A nanobody against the protein kinase CLK2

The surface of CLK2 covered by this nanobody was a patch of helices and loops, where acidic side chains and arginines lay among small hydrophobic residues. Every structure described here, and every gain, loss or preservation of binding, came from computation rather than measurement.

Target sequence: MLRCPDIRLIDFGSATFDHEHHSKVVSTRHYRAPEVILELGWAQPCDVWSIGCILFELHLGYTLFQTHDNREHLAMMERVVGPLPTGMVHSTKTRYYPGGRLDWSDRSSAGRYVRDNCRPLRNYLSRSDDDNHRRLFDVIEAMLVHEPSERLTAARALRHPAFDRVRAAASGSA

Starting nanobody: QVQLVESGGGLVQPGRSLRLSCAASGYTVESNRMAWYRQAPGKQRELVASIWRSGITNYADSVKGRFTISRDNGKNTVYLQMNSLKPEDTAVYYCNVDFSDYWGQGTQVTVSS

Predicted structure:
């Protein structure tokens, strides 16, 4: 299985930063895709999810899914992105979704933490947000899709207008 | 109240083209992710194409290069231009907004000689 690749387009401004951030991705669970947590089998789309988490963190300065517990992680995903697709929930052999619902209580201290500290991705947008912010969040939302087959591919993500500056530098030998 | 009305399907010969339309109300196509899905008999519904708020598009590998998703914000309508149709494109095609659980009746596309 391929691990999250070294993404040179994200790192065009700093080789040191890319190395440090790449090491965090391969060693931390914060960027783990839902199909990995649910043990459904995975391929290249799981890296796209990780990239989306990294882009969020680089833009806003904090970890999107700051947790070390799988049930809490899934609860955060449902808060931030929305309910997991029924197909994934029914296919998992893990015990996180007994009877099709996450084994999670919104009334526990951890449940209150997730409710109070995780926001739907759309809540980071406003009508007054600048164009770069909106473009970047559109990419992040397209990468953080629960269904792996519906995620934006890494190749397609790099073509997004949010990366115009990076593509221009690469093509012009700036 | 949300309504999505698909149209433009039909029976066509392989190699021909069709253009599907999805008229939306209750949602603005400019402000939401819009997508086309299809479902052949006995198979699961699958993503065909999606278009996001900024205009970014995504396509299933089986249709890439042949199908084009687009929108007309003034008419609040999403389109799927389907070129070089093949028998395996035969399915009911559905429009969907923002991963919602709402599904209209869809429009049948049948590609057969």
């Amino acid at each position: 299985m391929l691990r999250c690749p070294d993404i040179r387009l994200i790192d065009f401004g700093s080789a040191t930063f890319d190395h440090e951030h790449h090491s965090k991705v391969v060693s931390t669970r914060h960027y783990r895709a839902p199909e990995v947590i649910l043990e459904l089998g995975w391929a290249q789309p799981c890296d796209v999810w990780s990239i989306g988490c990294i882009l969020f963190e680089l833009h806003l300065g904090y970890t999107l899914f700051q947790t070390h517990d799988n049930r809490e992680h899934l609860a955060m995903m449902e808060r931030v992105v929305g309910p997991l697709p029924t197909g994934m929930v029914h296919s998992t052999k893990t015990r996180y979704y007994p009877g099709g619902r996450l084994d999670w209580s919104d009334r526990s201290s951890a449940g209150r933490y997730v409710r109070d500290n995780c926001r739907p991705l759309r809540n980071y947008l406003s009508r007054s947000d600048d164009d770069n912010h909106r473009r970047l969040f559109d990419v992040i939302e397209a990468m953080l899709v629960h269904e792996p087959s519906e995620r934006l591919t890494a190749a397609r993500a790099l073509r997004h207008p949010a990366f115009d500056r990076v593509r221009a530098a690469a093509s012009g030998s700036a | 109240q949300v309504q999505l009305v698909e149209s433009g399907g039909g029976l066509v010969q392989p190699g021909r083209s069709l253009r599907l339309s999805c008229a939306a109300s209750g949602y603005t196509v400019e402000s939401n992710r819009m997508a086309w899905y299809r479902q052949a008999p006995g198979k699961q519904r699958e993503l065909v194409a999606s278009i996001w708020r900024s205009g970014i598009t995504n396509y299933a590998d089986s249709v890439k290069g042949r199908f084009t998703i687009s929108r007309d914000n003034g008419k609040n309508t999403v389109y799927l231009q389907m070129n070089s149709l093949k028998p395996e494109d035969t399915a009911v095609y559905y429009c969907n907004v923002d991963f919602s659980d709402y599904w209209g009746q869809g429009t049948q596309v049948t590609v057969s000689s």

Numbering runs sequentially along each chain, not by an antibody scheme. At the start, the binder's Trp52 lay against the target's Glu141, Ala142 and Val145, while its Arg33 and Tyr37 held the target's Glu150. The binder's Arg53 paired with the target's Asp138 and Glu141, but sat near the like charge of Arg122. All changes were made in the binder, each candidate building on the current lead.

The first candidate, with arginine in place of Asn32, tyrosine in place of Ser54 and leucine in place of Ile56, had greatly impaired predicted binding. Asn32 and Ser54 had hydrogen-bonded to the target's Arg122 and Asp138, and Ile56 had touched Leu152 and His160. No reliable pose emerged to show what replaced these contacts.

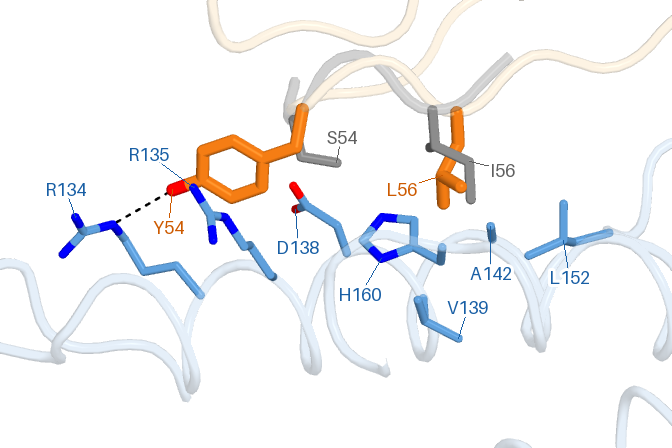
Leu56 and Tyr54 near the target's Asp138, Leu152 and His160, with old side chains gray, new ones orange and target residues blue. Throughout, dashed lines are the polar contacts of just the one model drawn; the description keeps to bonds found in a majority of the models.

Phenylalanine in place of Val29, again with tyrosine in place of Ser54 and leucine in place of Ile56, was predicted to stabilize binding and became the current lead. In CDR1, Phe29 reached the target's Arg122, where valine had made no lasting contact. In CDR2, Tyr54 traded serine's side-chain hydrogen bond for packing against the target's Leu125, Arg134, Arg135 and Asp138. Leu56 kept isoleucine's partners, and its backbone joined those of Tyr54 and Gly55 in bonding to Asp138, although Arg53 lost its salt bridge there. The previous failure therefore seemed to reflect Arg32, the absence of Phe29, or both.

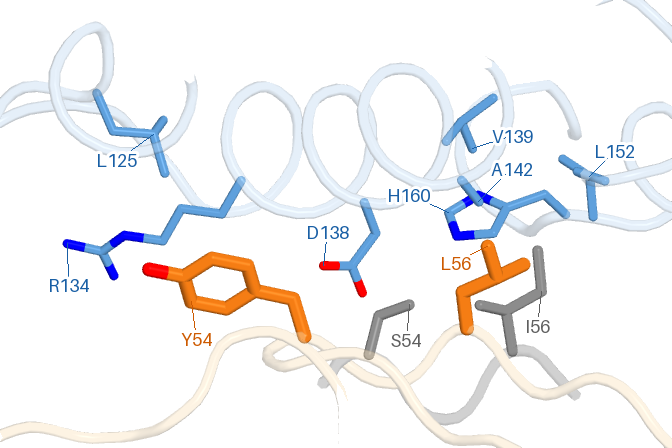
Leu56 and Tyr54 beside the target's Leu125, Arg134, Asp138 and Leu152.

With isoleucine in place of Tyr54, tryptophan in place of Leu56 and isoleucine in place of Phe99, predicted affinity was sharply lowered, and no dependable pose remained. Phe99, in CDR3, had touched the target's Val145 and Glu150. Losing two rings or crowding position 56 could each have contributed.

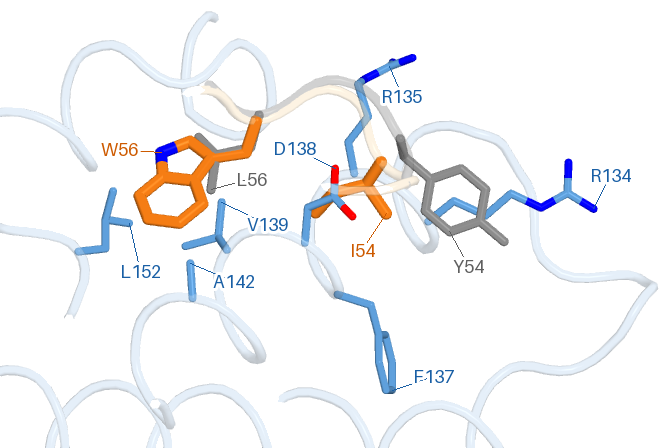
Trp56 and Ile54 overlaid on the lead's pose, near the target's Arg134, Asp138 and Leu152.

Glutamine in place of Asn32, threonine in place of Tyr54 and isoleucine in place of Thr57 produced much weaker modelled binding, without a trustworthy pose. Asn32 had rested on the target's Arg122 and Thr57 had only grazed Arg156, so tyrosine's broad packing was plausibly the greater loss.

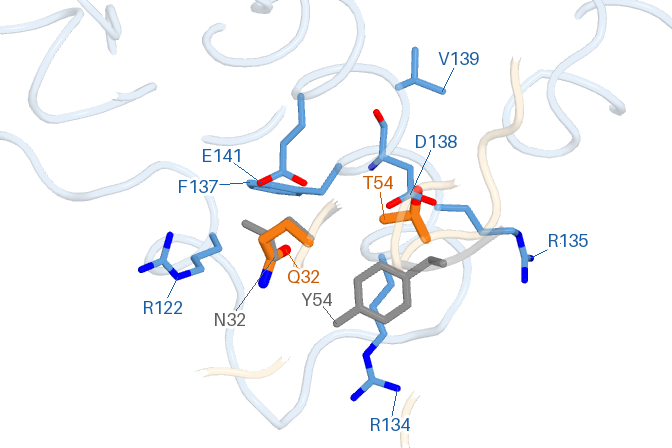
Thr54 and Gln32 overlaid on the lead's pose, near the target's Arg122, Arg134 and Asp138.

After tyrosine in place of Asn32 and tryptophan in place of Tyr54, computed binding moved steeply downward. Both changes added bulk at existing contacts, with the target's Arg122 and Asp138 respectively, but the uncertain pose left crowding a conjecture.

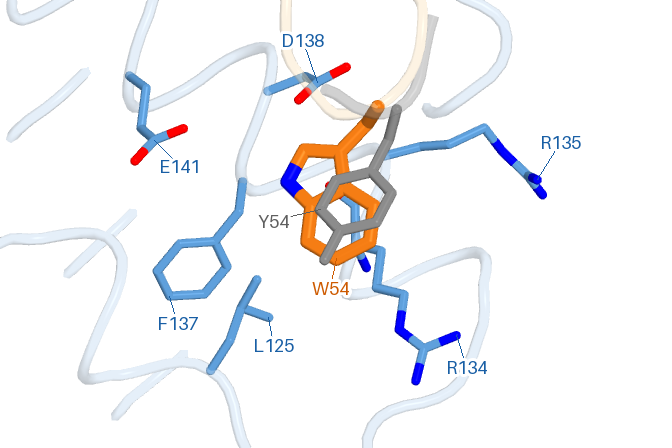
Trp54 overlaid on the lead's pose, near the target's Leu125, Arg134 and Asp138.

Arginine in place of Asn32 was next examined with histidine in place of Tyr54. Predicted binding was greatly diminished, and the pose was unreliable. Besides shrinking the ring at 54, this candidate added positive charge near the target's Arg122, which the binder's Arg53 had already approached in the starting design.

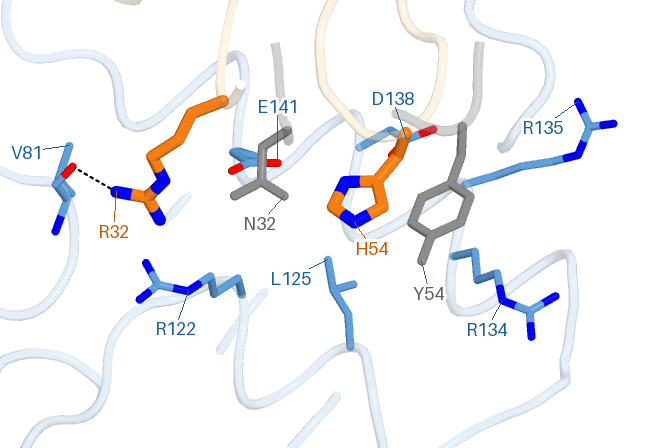
His54 and Arg32 with the target's Arg122, Arg134, Asp138 and Glu141.

For leucine in place of Phe29, lysine in place of Leu56 and leucine in place of Phe99, the model reported severely impaired binding and no settled pose. The rings against the target's Arg122 and Val145 were gone, and a charge beside its hydrophobic Leu152 may have been costly.

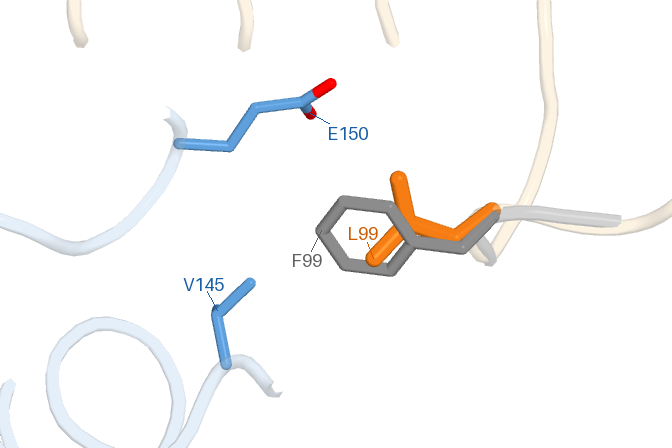
Leu99 overlaid on the lead's pose, near the target's Val145 and Glu150.

Glutamate in place of Tyr54 with arginine in place of Thr57 was computed to be strongly destabilizing. No credible pose resulted, but the old contacts suggested repulsion: glutamate would face the target's Asp138, and arginine its Arg156.

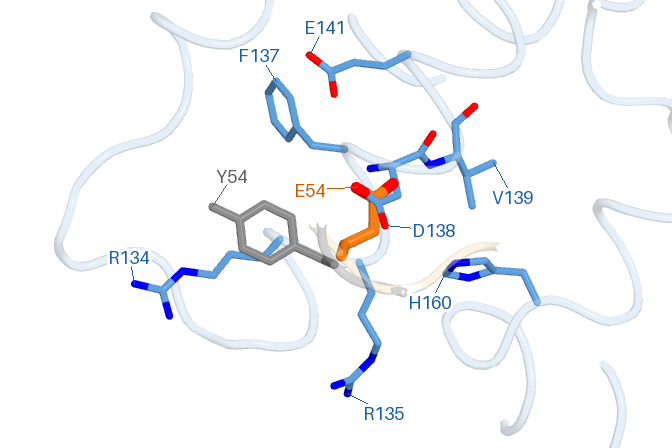
Glu54 overlaid on the lead's pose, near the target's Arg134, Arg135 and Asp138.

With lysine in place of Arg53 and tryptophan in place of Tyr54, expected affinity fell far below the current lead's, again without a firm pose. Arg53 had only brushed the target's Asp138 and lysine preserved its charge, so suspicion fell on tryptophan, though it was never tested alone.

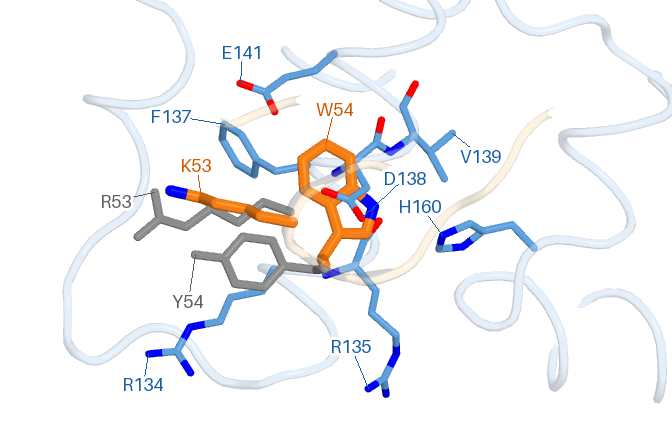
Trp54 and Lys53 overlaid on the lead's pose, near the target's Arg134, Asp138 and Glu141.

Arginine in place of Asn32 with leucine in place of Arg53 produced tighter predicted binding and became the current lead. Arg32 kept the contact with the target's Arg122 and added a salt bridge to Glu141. Leu53, like its predecessor, scarcely met Asp138, and Tyr54 lost its contact with Leu125. Both earlier Arg32 candidates had retained Arg53, suggesting that moving the positive charge suited this surface better than doubling it.

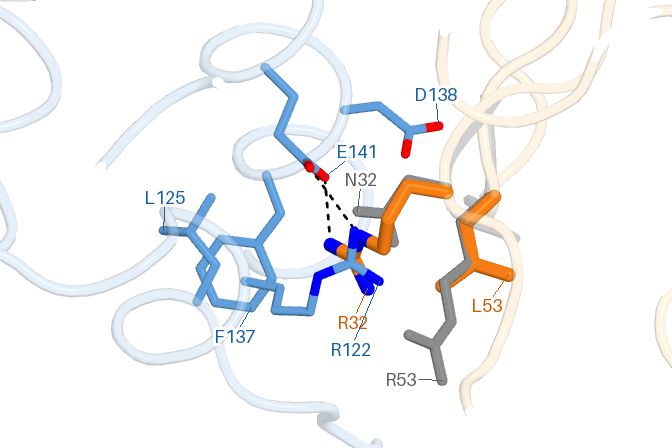
Arg32 and Leu53 beside the target's Arg122, Asp138 and Glu141.

After glycine in place of Phe29, isoleucine in place of Ser31 and histidine in place of Tyr54, modelled binding moved neither clearly up nor down, and the lead was kept. Gly29 gave up the target's Arg122, and position 31 remained out of steady contact. His54 preserved tyrosine's packing while adding hydrogen bonds to Asp138 and the backbone of Arg134, perhaps offsetting that loss.

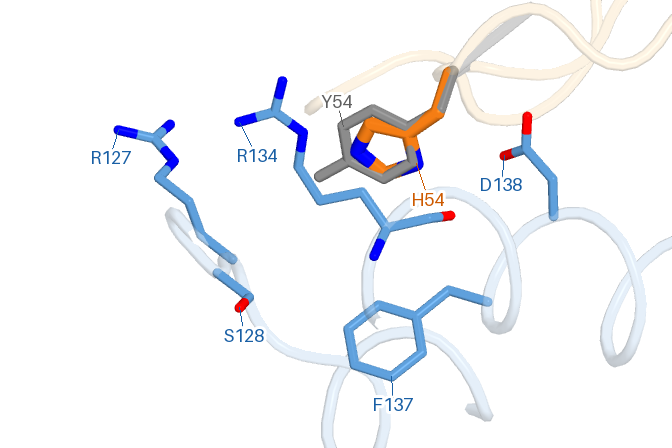
His54 beside the target's Arg134, Phe137 and Asp138.

Another candidate carried tyrosine in place of Phe29, leucine in place of Arg32 and leucine in place of Thr57. Predicted binding was much diminished, with no reliable pose. Leucine could not reproduce Arg32's salt bridge to the target's Glu141, a likely cost, though Phe29's packing and Thr57's backbone bond to Arg156 were also at stake.

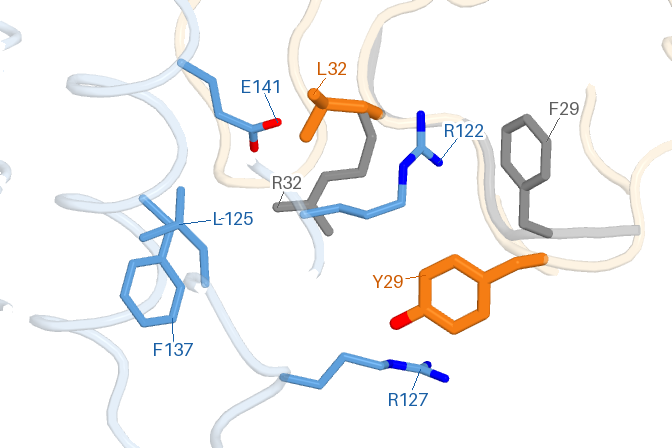
Leu32 and Tyr29 overlaid on the lead's pose, near the target's Arg122, Arg127 and Glu141.

For isoleucine in place of Leu53, histidine in place of Asn58 and tryptophan in place of Phe99, the model gave heavily impaired binding and a shifted pose. Ile53 still grazed the target's Asp138, position 58 exchanged a faint contact with Glu150 for one with Leu152, and Trp99 still met Val145. These contacts did not explain the loss.

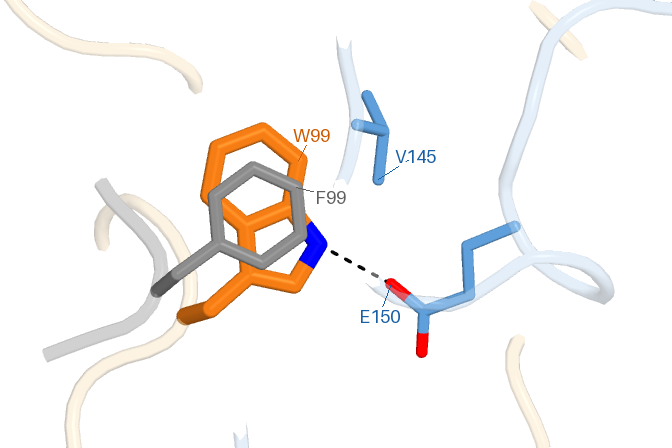
Trp99 beside the target's Val145 and Glu150.

Methionine in place of Arg33, glutamate in place of Thr57 and arginine in place of Asn58 were together predicted to be strongly destabilizing. The binder shifted, losing Arg33's salt bridge and Leu47's packing with the target's Glu150, along with Thr57's bond to Arg156. A new bridge from Arg58 to Asp138 apparently could not compensate.

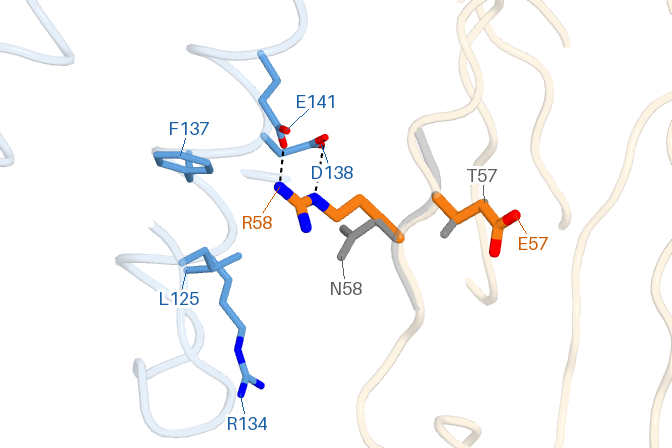
Arg58 and Glu57 near the target's Arg134, Asp138 and Glu141, with the old binder overlaid on the new pose.

With threonine in place of Glu30, asparagine in place of Tyr54 and methionine in place of Phe99, computed affinity was greatly lowered and the pose uncertain. The changes removed Glu30's salt bridge to the target's Arg127 and the rings against Arg134 and Val145; their separate costs were unknown.

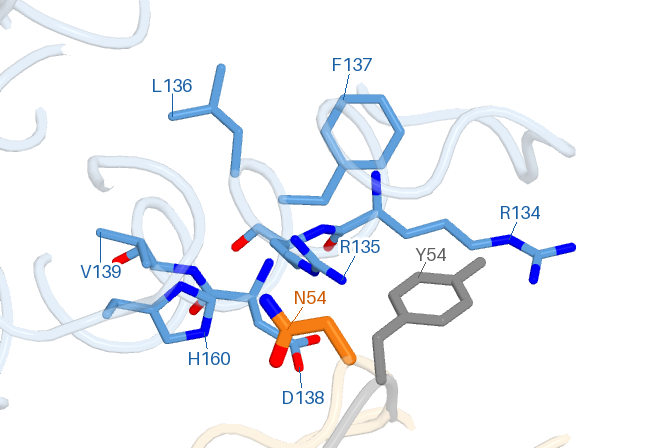
Asn54 overlaid on the lead's pose, near the target's Arg134, Arg135 and Asp138.

Proline in place of Glu30, aspartate in place of Leu53 and alanine in place of Leu56 produced far weaker predicted binding, with no dependable pose. Proline could not pair with the target's Arg127, aspartate risked repelling Asp138, and alanine was probably too short to cover Val139, Leu152 and His160 as leucine had.

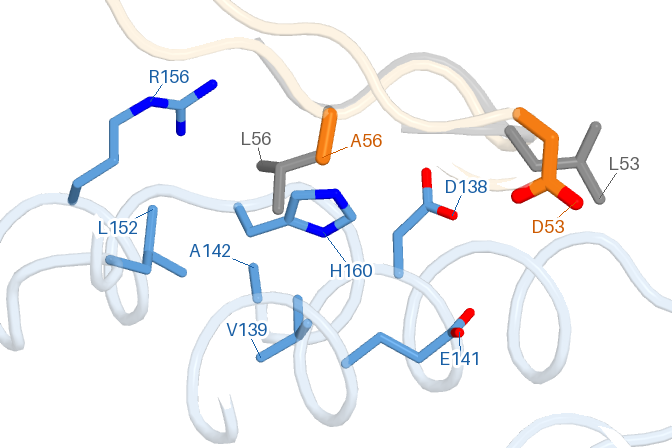
Ala56 and Asp53 overlaid on the lead's pose, near the target's Asp138, Val139, Leu152 and His160.

The best design overall carried Phe29, Arg32, Leu53, Tyr54 and Leu56. It was predicted to bind far better than the starting nanobody, with moderate confidence in its interface.

Final sequence: QVQLVESGGGLVQPGRSLRLSCAASGYTFESRRMAWYRQAPGKQRELVASIWLYGLTNYADSVKGRFTISRDNGKNTVYLQMNSLKPEDTAVYYCNVDFSDYWGQGTQVTVSS

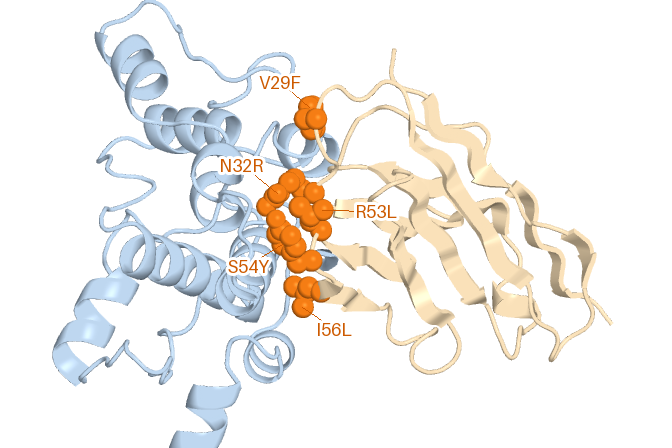
The whole final complex, with the target pale blue, the binder pale orange and side chains differing from the start as orange spheres.

Because changes came in groups, the preferences of single positions remained inferences. The predictions favored a binder whose CDR2 backbone, from 54 to 56, hydrogen-bonded to the target's Asp138, with tyrosine or histidine at 54 against Arg134 and leucine at 56 against Val139, Leu152 and His160. The binder's Trp52 and Phe99 covered the area around the target's Val145, while Phe29 on Arg122 appeared dispensable in one setting. Complementary charges completed the interface: the binder's Glu30 with Arg127, Arg32 with Glu141, and Arg33, supported by Tyr37 and Leu47, with Glu150. The predictions disfavored candidates that broke these pairs, kept arginines at both 32 and 53, put acids beside the target's Asp138, placed tryptophan or a non-aromatic residue at 54, or replaced Leu56, Thr57 or Phe99.